# A nanobody against a gammaproteobacterial transcriptional antiterminator

The starting design is a 123-residue nanobody (VHH) that sits across a helix and the adjoining strands of a transcriptional antiterminator from Gammaproteobacteria. All structures described here are modeled, and the effects on binding are computed estimates that no experiment has tested.

Target: MYQPLDCDLHDLLEIACMYRYLLRVDLVDGGGFEARALTTHTSAEKEEFFVLEVEDGPCSVRMDRLLAITPLEPGARFGRTELAGKVCAI

Starting nanobody: EVQLVESGGGVVQPGGSLRLSCAASGFTISNRELYWYRQAAGIERELIASIKGDGRTLYVDSVKGRFTISRDNSENTMYLQMNSLRAEDTGLYYCASLEIEDLEDGVVVTEYWGQGTLVTVSS

Co-folded model of the target and the binder:
């Protein structure tokens, strides 16, 4: 069952999207990749996705699959931020 | 076809207020993600405020408490109320919107931008 990400962390993903940060994305199931943040998106089923740009075009990751994101650009407004298990209260 | 047109910029003294407008045509803003960005000379464009289709808002720390983003669906127009203006708020202000199309195995993202409206805070 999908639970929404904590509101403050969701906002931080949106900041990354607005500045198009290049991120290291770590996944809860293991592995990771580098991608440029594009937007957030809520599906018709009310699941929230982080949409990023990789070499082959946009891709999306459901937000509960994100372990952590780390901006790779100097001067980024935040460092490595863990998202796993941090859901929106209420 | 799709257009965003900013207005409301001008010259104002520190501590003053301005209200920017972003009139949309070619689409309906009521369920769109909408954004305000600003660009000072020699600096990359930066996000300052956003409003989601459900009404949630986000502000960067430098404007939080001073600026308010809002939307009027009947006028198809987004606004930025800027209070307590400072010299560092000087810049070209842009509105923007994203369109997202879900595909079977991915997404398409389209960005729409206005041409900007100039705000000068002169001390």
């Amino acid at each position: 069952m999908y639970q929404p990400l904590d509101c403050d962390l969701h906002d931080l993903l949106e900041i990354a999207c607005m500045y198009r940060y290049l991120l290291r994305v770590d996944l809860v199931d293991g592995g990771g990749f580098e991608a440029r943040a594009l937007t957030t998106h809520t599906s018709a089923e009310k699941e929230e996705f982080f949409v990023l740009e990789v070499e082959d075009g946009p891709c999306s990751v459901r937000m509960d699959r994100l372990l952590a994101i780390t901006p790779l650009e100097p001067g980024a407004r935040f460092g490595r931020t863990e998202l796993a298990g941090k859901v929106c209260a209420i | 076809e799709v257009q965003l047109v900013e207005s409301g910029g001008g010259v104002v003294q520190p501590g003053g207020s301005l209200r920017l407008s972003c009139a949309a045509s070619g689409f309906t803003i009521s369920n769109r993600e909408l954004y305000w960005y600003r660009q000072a000379a020699g600096i990359e464009r930066e996000l300052i405020a956003s409003i989601k289709g459900d009404g949630r808002t986000l502000y960067v720390d430098s404007v939080k408490g001073r600026f308010t983003i809002s939307r009027d669906n009947s006028e198809n127009t987004m606004y930025l109320q800027m209070n307590s203006l400072r010299a560092e708020d000087t810049g070209l202000y842009y509105c923007a919107s994203l369109e997202i199309e879900d595909l079977e195995d991915g997404v398409v993202v389209t960005e729409y931008w206005g041409q900007g409206t100039l705000v000068t805070v002169s001390s």

Numbering runs sequentially along each chain and follows no antibody scheme. On the helix, target Met18 and Tyr19 meet binder Tyr35 of CDR1 and the framework residues Tyr37, Glu46 and Leu47, while Lys52 of CDR2 forms a salt bridge with target Glu14. On the strands, Glu33 of CDR1 hydrogen-bonds to target Thr39, and CDR3 lays Leu98, Ile100 and Asp102 along target Thr39 and His41. Further along CDR3, Val107 rests on target Pro58 and Glu111 pairs with target Arg20.

Each candidate is made from, and compared with, the best design so far, called the parent. All substitutions are in the binder.

## CDR3 and the target's strands

The first candidate carries p.Glu111Trp, which is predicted to be tolerated. The salt bridge to target Arg20 gives way to packing of the indole against target Leu38, and binder Ile100 loses touch with target Thr39. The gain and the losses appear to cancel, and the parent keeps its glutamate.

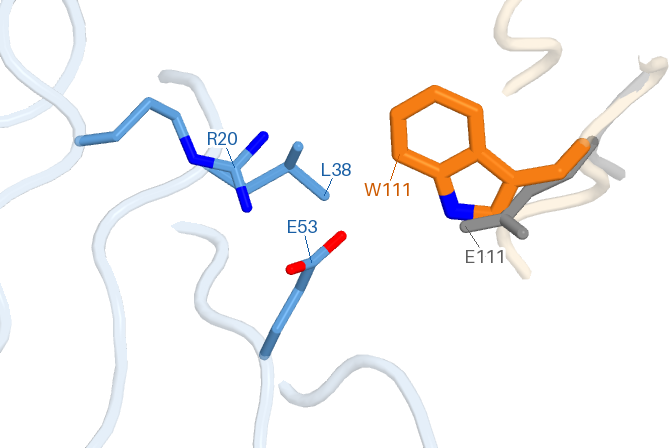
The site of p.Glu111Trp near target Arg20, Leu38 and Glu53, with the parent overlaid on the new pose, the old side chain gray, the new one orange and target residues blue. Each close-up shows one of several predicted models, with close polar atoms joined by dashes; some don't hold up in repeat predictions, and the text doesn't count them.

The substitution p.Val107Gly is predicted to impair binding and is not kept. Valine lies against the ring of target Pro58, whereas the glycine candidate cannot be placed reliably on the target. Removing the side chain probably costs a nonpolar contact and may also loosen CDR3.

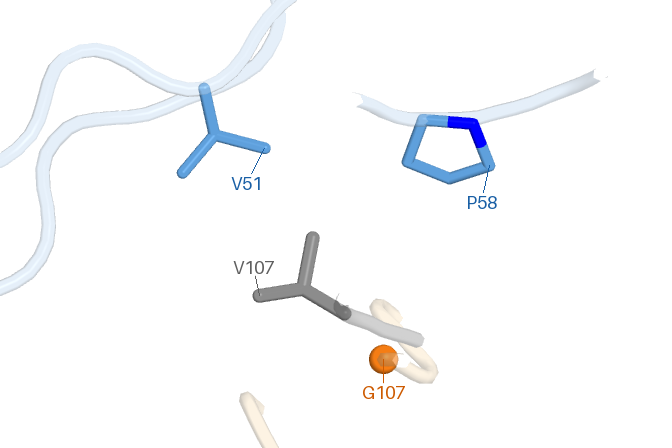
The substitution p.Val107Gly, overlaid on the parent's pose beside target Val51 and Pro58.

With p.Asp102Leu, the nanobody is a better predicted binder. Aspartate lies against target His41 and hydrogen-bonds to it; leucine gives up the bond but spreads over target His41, Ser43 and Phe49. This partly aromatic patch seems better served by a nonpolar side chain than by a carboxylate, which is costly to remove from water. Elsewhere, binder Asp61 gains a backbone hydrogen bond to target Tyr19, binder Val107 reaches target Ser60, and binder Glu111 loses its salt bridge. This candidate becomes the parent.

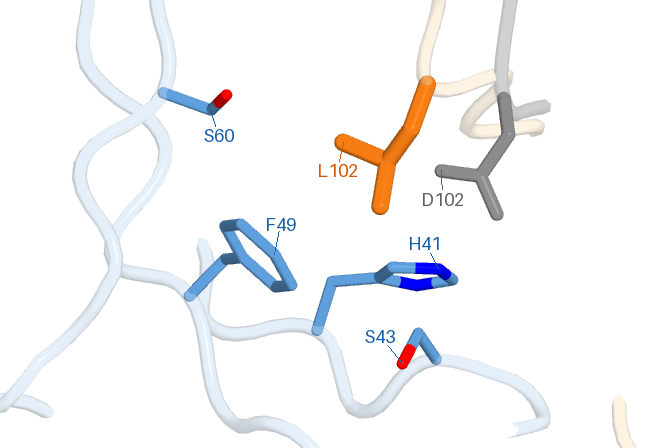
The substitution p.Asp102Leu with target His41, Ser43, Phe49 and Ser60.

## The loops around target Glu14, Thr39 and Pro58

Combining p.Lys52Asn with p.Ile100Leu is predicted to be severely damaging. In the parent, binder Lys52 now hydrogen-bonds to target Thr39 and Thr40, and binder Ile100 covers target Thr39 and His41. The candidate has no dependable binding geometry. Asparagine lacks the reach and charge of lysine, and leucine branches differently from isoleucine, so either could be responsible. Neither is kept.

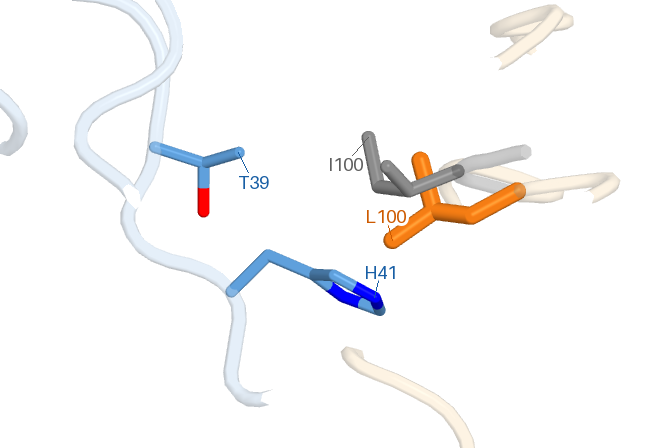
The substitution p.Ile100Leu on the parent's pose, with target Thr39 and His41.

In CDR1, p.Glu33Phe gives a poorer predicted binder and is dropped. The hydrogen bond to target Thr39 disappears, and the ring settles against target Glu14, which loses the salt bridge it makes with binder Arg56 in the parent. A bulky nonpolar group is plausibly a poor neighbor for this acidic residue.

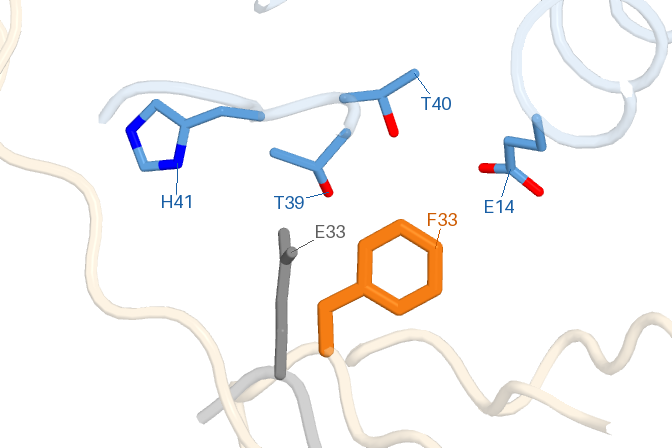
The substitution p.Glu33Phe among target Glu14, Thr39, Thr40 and His41.

At the same position, p.Glu33Asn leaves predicted binding about unchanged, and the parent stands. The hydrogen bond to target Thr39 is replaced by one to the backbone of target Thr40, suggesting that a polar group suffices without a negative charge. The bridge between binder Arg56 and target Glu14 is lost here too, so its loss alone is unlikely to explain the phenylalanine result.

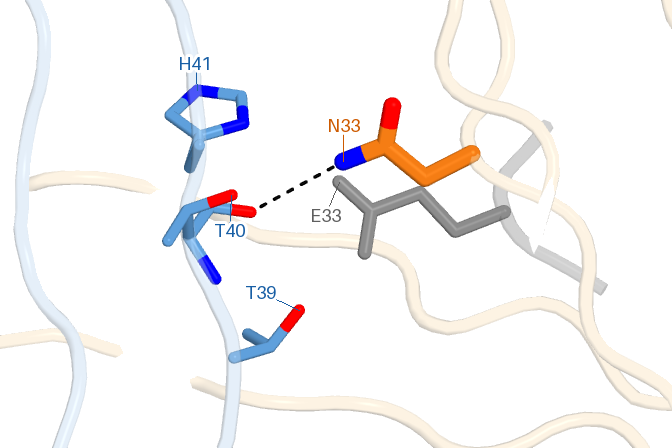
The substitution p.Glu33Asn beside target Thr39, Thr40 and His41.

The CDR2 substitution p.Arg56Gln is predicted to impair binding greatly, so arginine stays. Neutral glutamine cannot reproduce the salt bridge to target Glu14, and the candidate's placement becomes uncertain. Because the preceding candidate loses that bridge without evident cost, the contact is an incomplete explanation. The length or positive charge of arginine may matter more generally near this acidic helix.

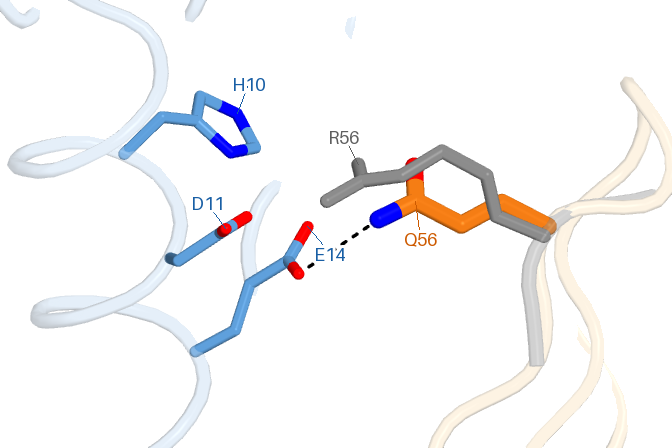
The substitution p.Arg56Gln with target His10, Asp11 and Glu14.

Back in CDR3, p.Val107His yields a much poorer predicted binder and is set aside. The parent's valine fits against target Pro58, Cys59 and Ser60, but no convincing arrangement emerges with histidine. A larger, more polar ring may be unable to sit so closely on this strand.

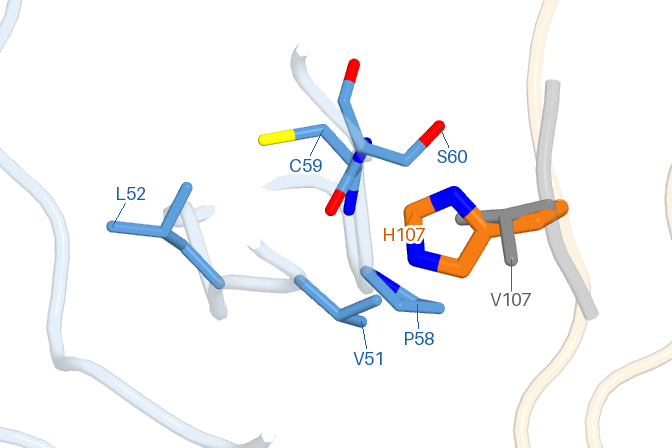
The substitution p.Val107His on the parent's pose, near target Val51, Leu52, Pro58, Cys59 and Ser60.

The pair p.Arg56Asn and p.Ile100Tyr is predicted to be highly damaging and is not carried forward. It replaces both the arginine that bridges to target Glu14 and the isoleucine that covers target Thr39 and His41, leaving the complex poorly defined. Losing arginine could be enough, judging by p.Arg56Gln, so the effect of the tyrosine itself is unknown.

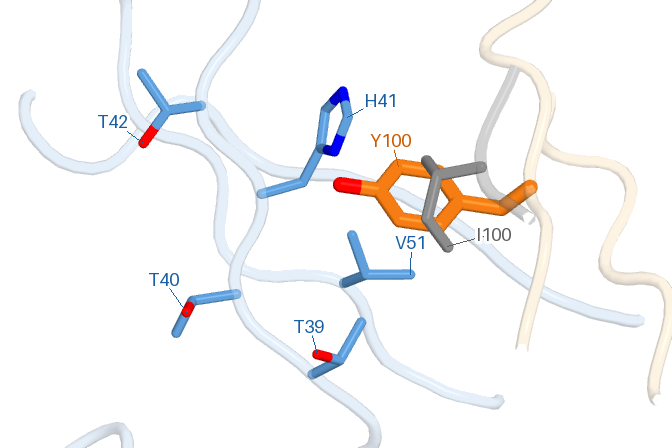
The substitution p.Ile100Tyr on the parent's pose, with target Thr39, Thr40, His41, Thr42 and Val51.

When p.Arg56Gln is joined by p.Leu58Met, predicted binding falls far below that of the parent, which is retained. Binder Leu58 lies against target Glu14 and Met18 in the parent, but the model cannot establish where methionine would lie. It evidently does not compensate for the missing arginine, although it is not tested alone.

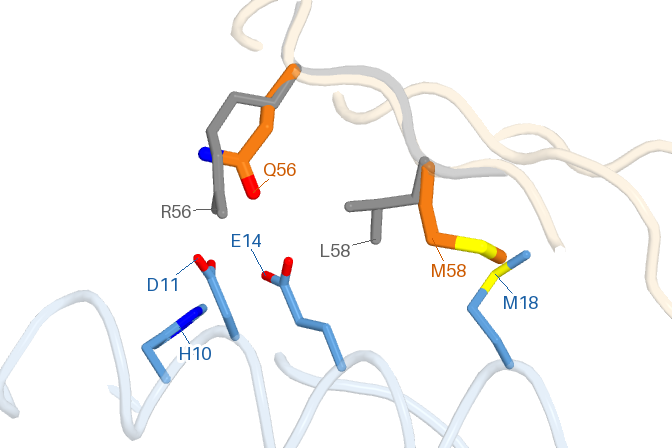
The substitutions p.Leu58Met and p.Arg56Gln on the parent's pose, with target His10, Asp11, Glu14 and Met18.

The candidate with p.Val107Asp is a far poorer predicted binder and is discarded. The packing of valine on target Pro58, Cys59 and Ser60 has no reliably modeled replacement. Aspartate is close to valine in size, which suggests that this site needs nonpolar character as well as a suitable shape.

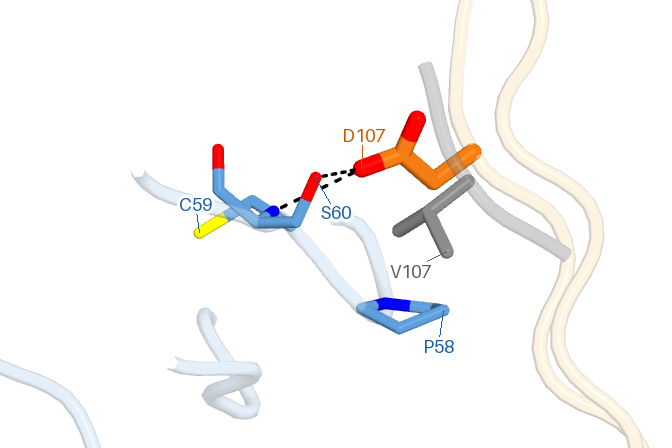
The substitution p.Val107Asp beside target Pro58, Cys59 and Ser60.

Together, p.Lys52Tyr and p.Leu98Met are predicted to be damaging, and the parent is unchanged. The nanobody sits differently on the target. Binder position 52 trades hydrogen bonds to target Thr39 and Thr40 for packing against target Ser60 and a bond to its backbone, while binder position 98 moves from target Thr39 to His41 and Phe49. The new contacts apparently do not repay those given up, but the two substitutions cannot be judged separately.

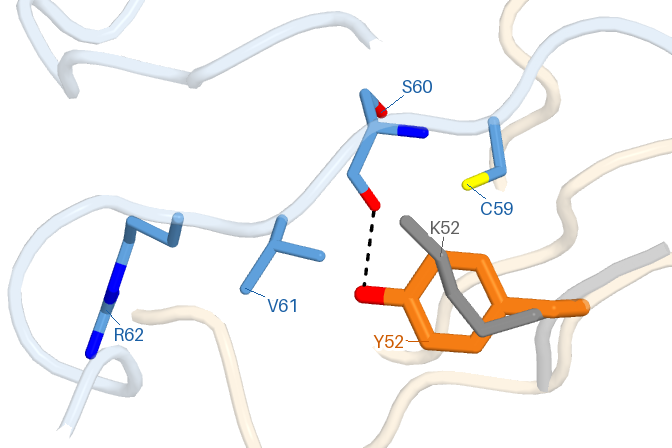
The substitution p.Lys52Tyr, with the parent overlaid on the new pose, near target Cys59, Ser60, Val61 and Arg62.

Near the start of CDR3, p.Leu98Thr is predicted to impair binding. Leucine reaches target Thr39, whereas threonine makes no lasting contact with the target. The shorter, more polar side chain probably leaves that surface uncovered, and leucine is retained.

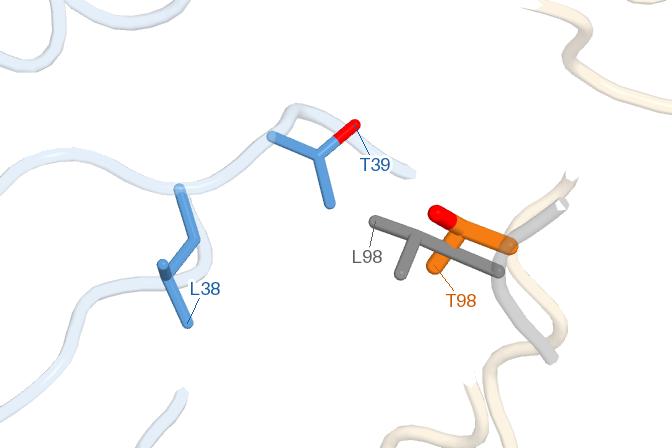
The substitution p.Leu98Thr with target Leu38 and Thr39.

## The target's helix and the adjoining strand

The combination of p.Glu33Asp and p.Leu58His is predicted to be advantageous, and both pass into the new parent. Histidine preserves the packing of leucine on target Glu14 and Met18 and adds a hydrogen bond to target Asp11. The shortened binder residue 33 loses its bond to target Thr39 and only grazes target Thr40. Meanwhile, target Glu14 gains packing from binder Lys52 and loses its bridge to binder Arg56. A ring that both packs and hydrogen-bonds is an attractive explanation, but no candidate isolates either substitution.

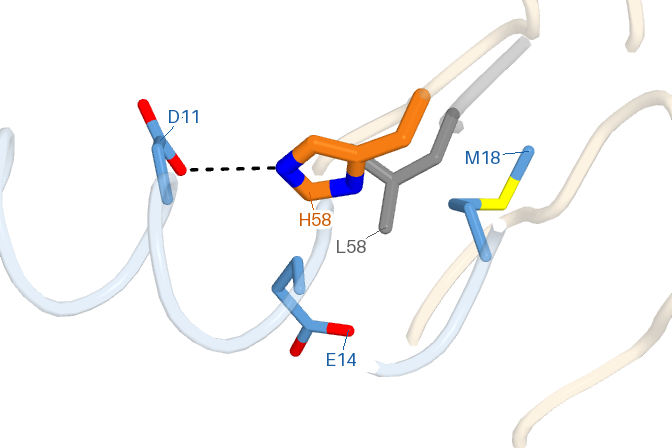
The substitution p.Leu58His with target Asp11, Glu14 and Met18.

On this parent, p.Leu98Asp is predicted to be strongly damaging and is rejected. Like threonine, aspartate fails to maintain the contact of leucine with target Thr39 and finds no stable alternative. The larger penalty may reflect an unpaired charge in the interface, although the two candidates have different parents.

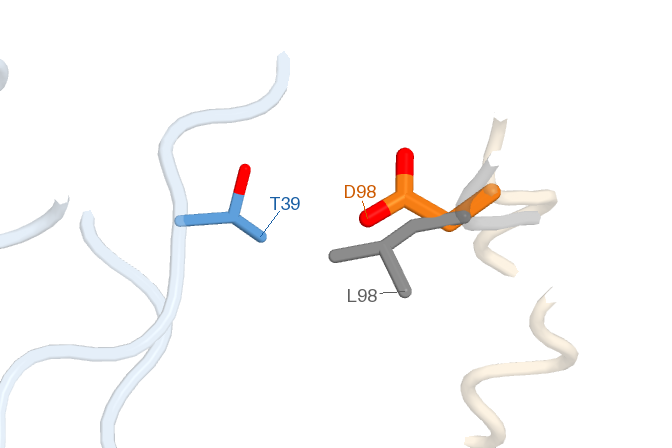
The substitution p.Leu98Asp beside target Thr39.

A much poorer predicted binder results from p.Lys52Gln, so lysine stays. In this parent it ties helix to strand, lying against target Glu14 and forming a salt bridge with it while hydrogen-bonding to target Thr39 and Thr40, including the latter's backbone. With glutamine, the nanobody has no well-defined position. A shorter, neutral amide probably cannot serve all these partners.

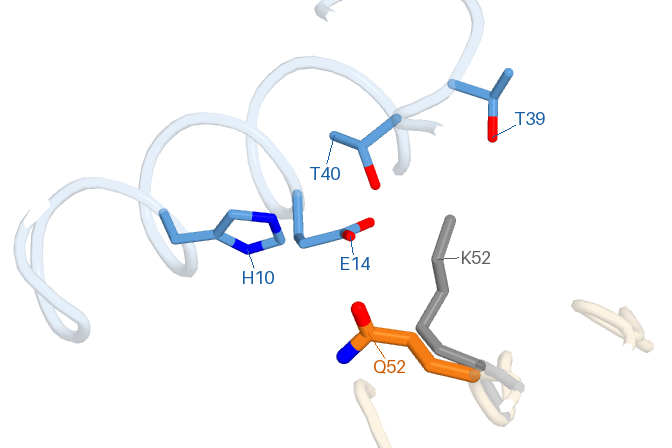
The substitution p.Lys52Gln on the parent's pose, with target His10, Glu14, Thr39 and Thr40.

The charge reversal p.Lys52Glu is predicted to impair binding severely and is also dropped. In place of the lysine's salt bridge and hydrogen bonds, a carboxylate lies close to target Glu14. Repulsion is likely, although the glutamine result suggests that losing lysine is already very costly.

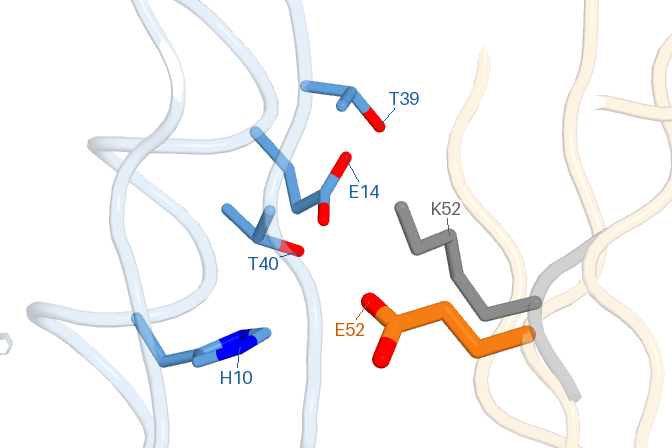
The substitution p.Lys52Glu among target His10, Glu14, Thr39 and Thr40.

## The surfaces around target Leu38, His10 and Ser60

In CDR1, p.Tyr35Arg is predicted to improve binding, and the candidate becomes the parent. Tyrosine, which by this stage hydrogen-bonds to target Thr39, gives way to an arginine bonded to the backbone of target Leu38. A flexible side chain ending in hydrogen-bond donors is well suited to reaching a backbone carbonyl, which may account for the gain.

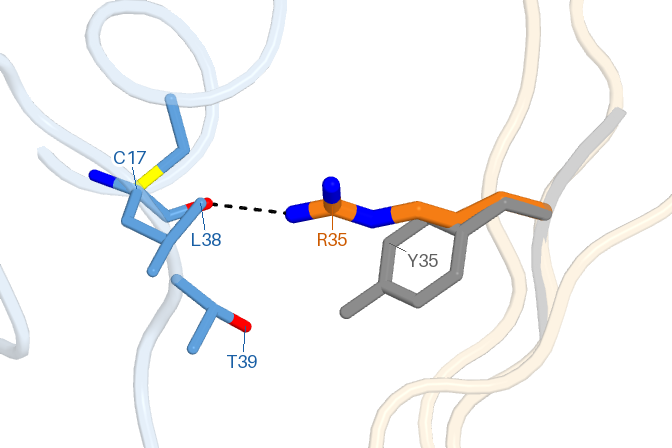
The substitution p.Tyr35Arg with target Cys17, Leu38 and Thr39.

Pairing p.Arg56Asn with p.Val107Trp produces a far poorer predicted binder, and neither is kept. In the parent, binder Arg56 lies against target His10 and hydrogen-bonds to it; asparagine holds no steady contact. Tryptophan touches target His41, Pro58 and Ser60 and hydrogen-bonds to the serine, but lacks the valine's contact with target Cys59. Binder Leu102 also loses target His41 and Phe49, and binder Arg35 comes near the like-charged target Arg20. The indole may crowd out the leucine, though its effect cannot be separated from the loss of Arg56.

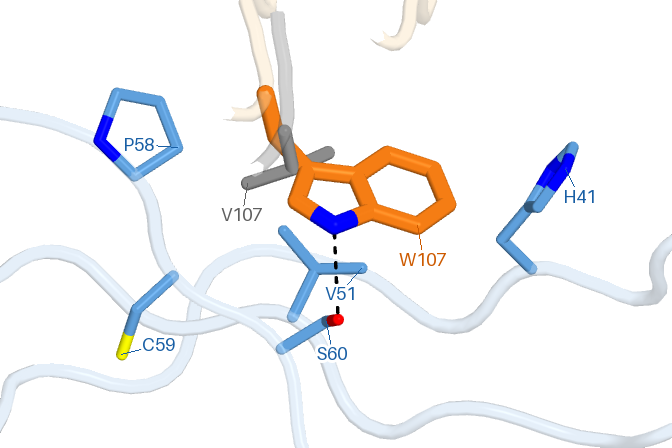
The substitution p.Val107Trp with target His41, Val51, Pro58, Cys59 and Ser60.

## The interface as a whole

The best design carries p.Glu33Asp, p.Tyr35Arg, p.Leu58His and p.Asp102Leu. It is a far better predicted binder than the starting nanobody, and its interface is modeled with confidence.

Final nanobody: EVQLVESGGGVVQPGGSLRLSCAASGFTISNRDLRWYRQAAGIERELIASIKGDGRTHYVDSVKGRFTISRDNSENTMYLQMNSLRAEDTGLYYCASLEIELLEDGVVVTEYWGQGTLVTVSS

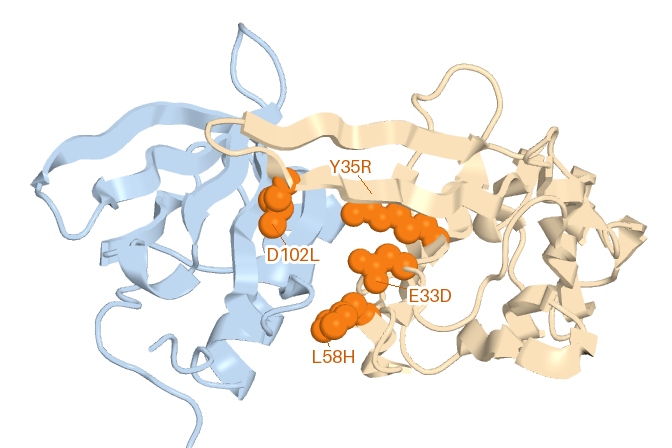
The final complex, with the target pale blue, the binder pale orange and the side chains that differ from the start shown as orange spheres.

Along the target's helix, the predictions favor long, positively charged side chains in CDR2: Lys52 links target Glu14 to Thr39 and Thr40, and Arg56 meets target His10. Every candidate that replaces either is a poorer predicted binder. Binder His58 combines packing with a bond to target Asp11 and is favored in company with Asp33, at a binder position that accepts polar residues better than phenylalanine. Framework Leu47, Val60 and Asp61, none of them varied, cover target Met18 and Tyr19, and the aspartate also pairs with target Arg77.

Along the strands, the predictions favor arginine at binder position 35, bonded to the target's backbone, and aliphatic side chains in CDR3. Binder Leu98 covers target Leu38 and Thr39, binder Leu102 covers target His41 and Phe49, and binder Val107 fits target Pro58 through Ser60. Binder Ile100 and Val109 complete this surface, although neither is tested alone. The models argue against short polar or acidic residues at binder position 98, against glycine, histidine or aspartate at 107, and against neutralizing the positive charges at 52 and 56 or reversing the one at 52.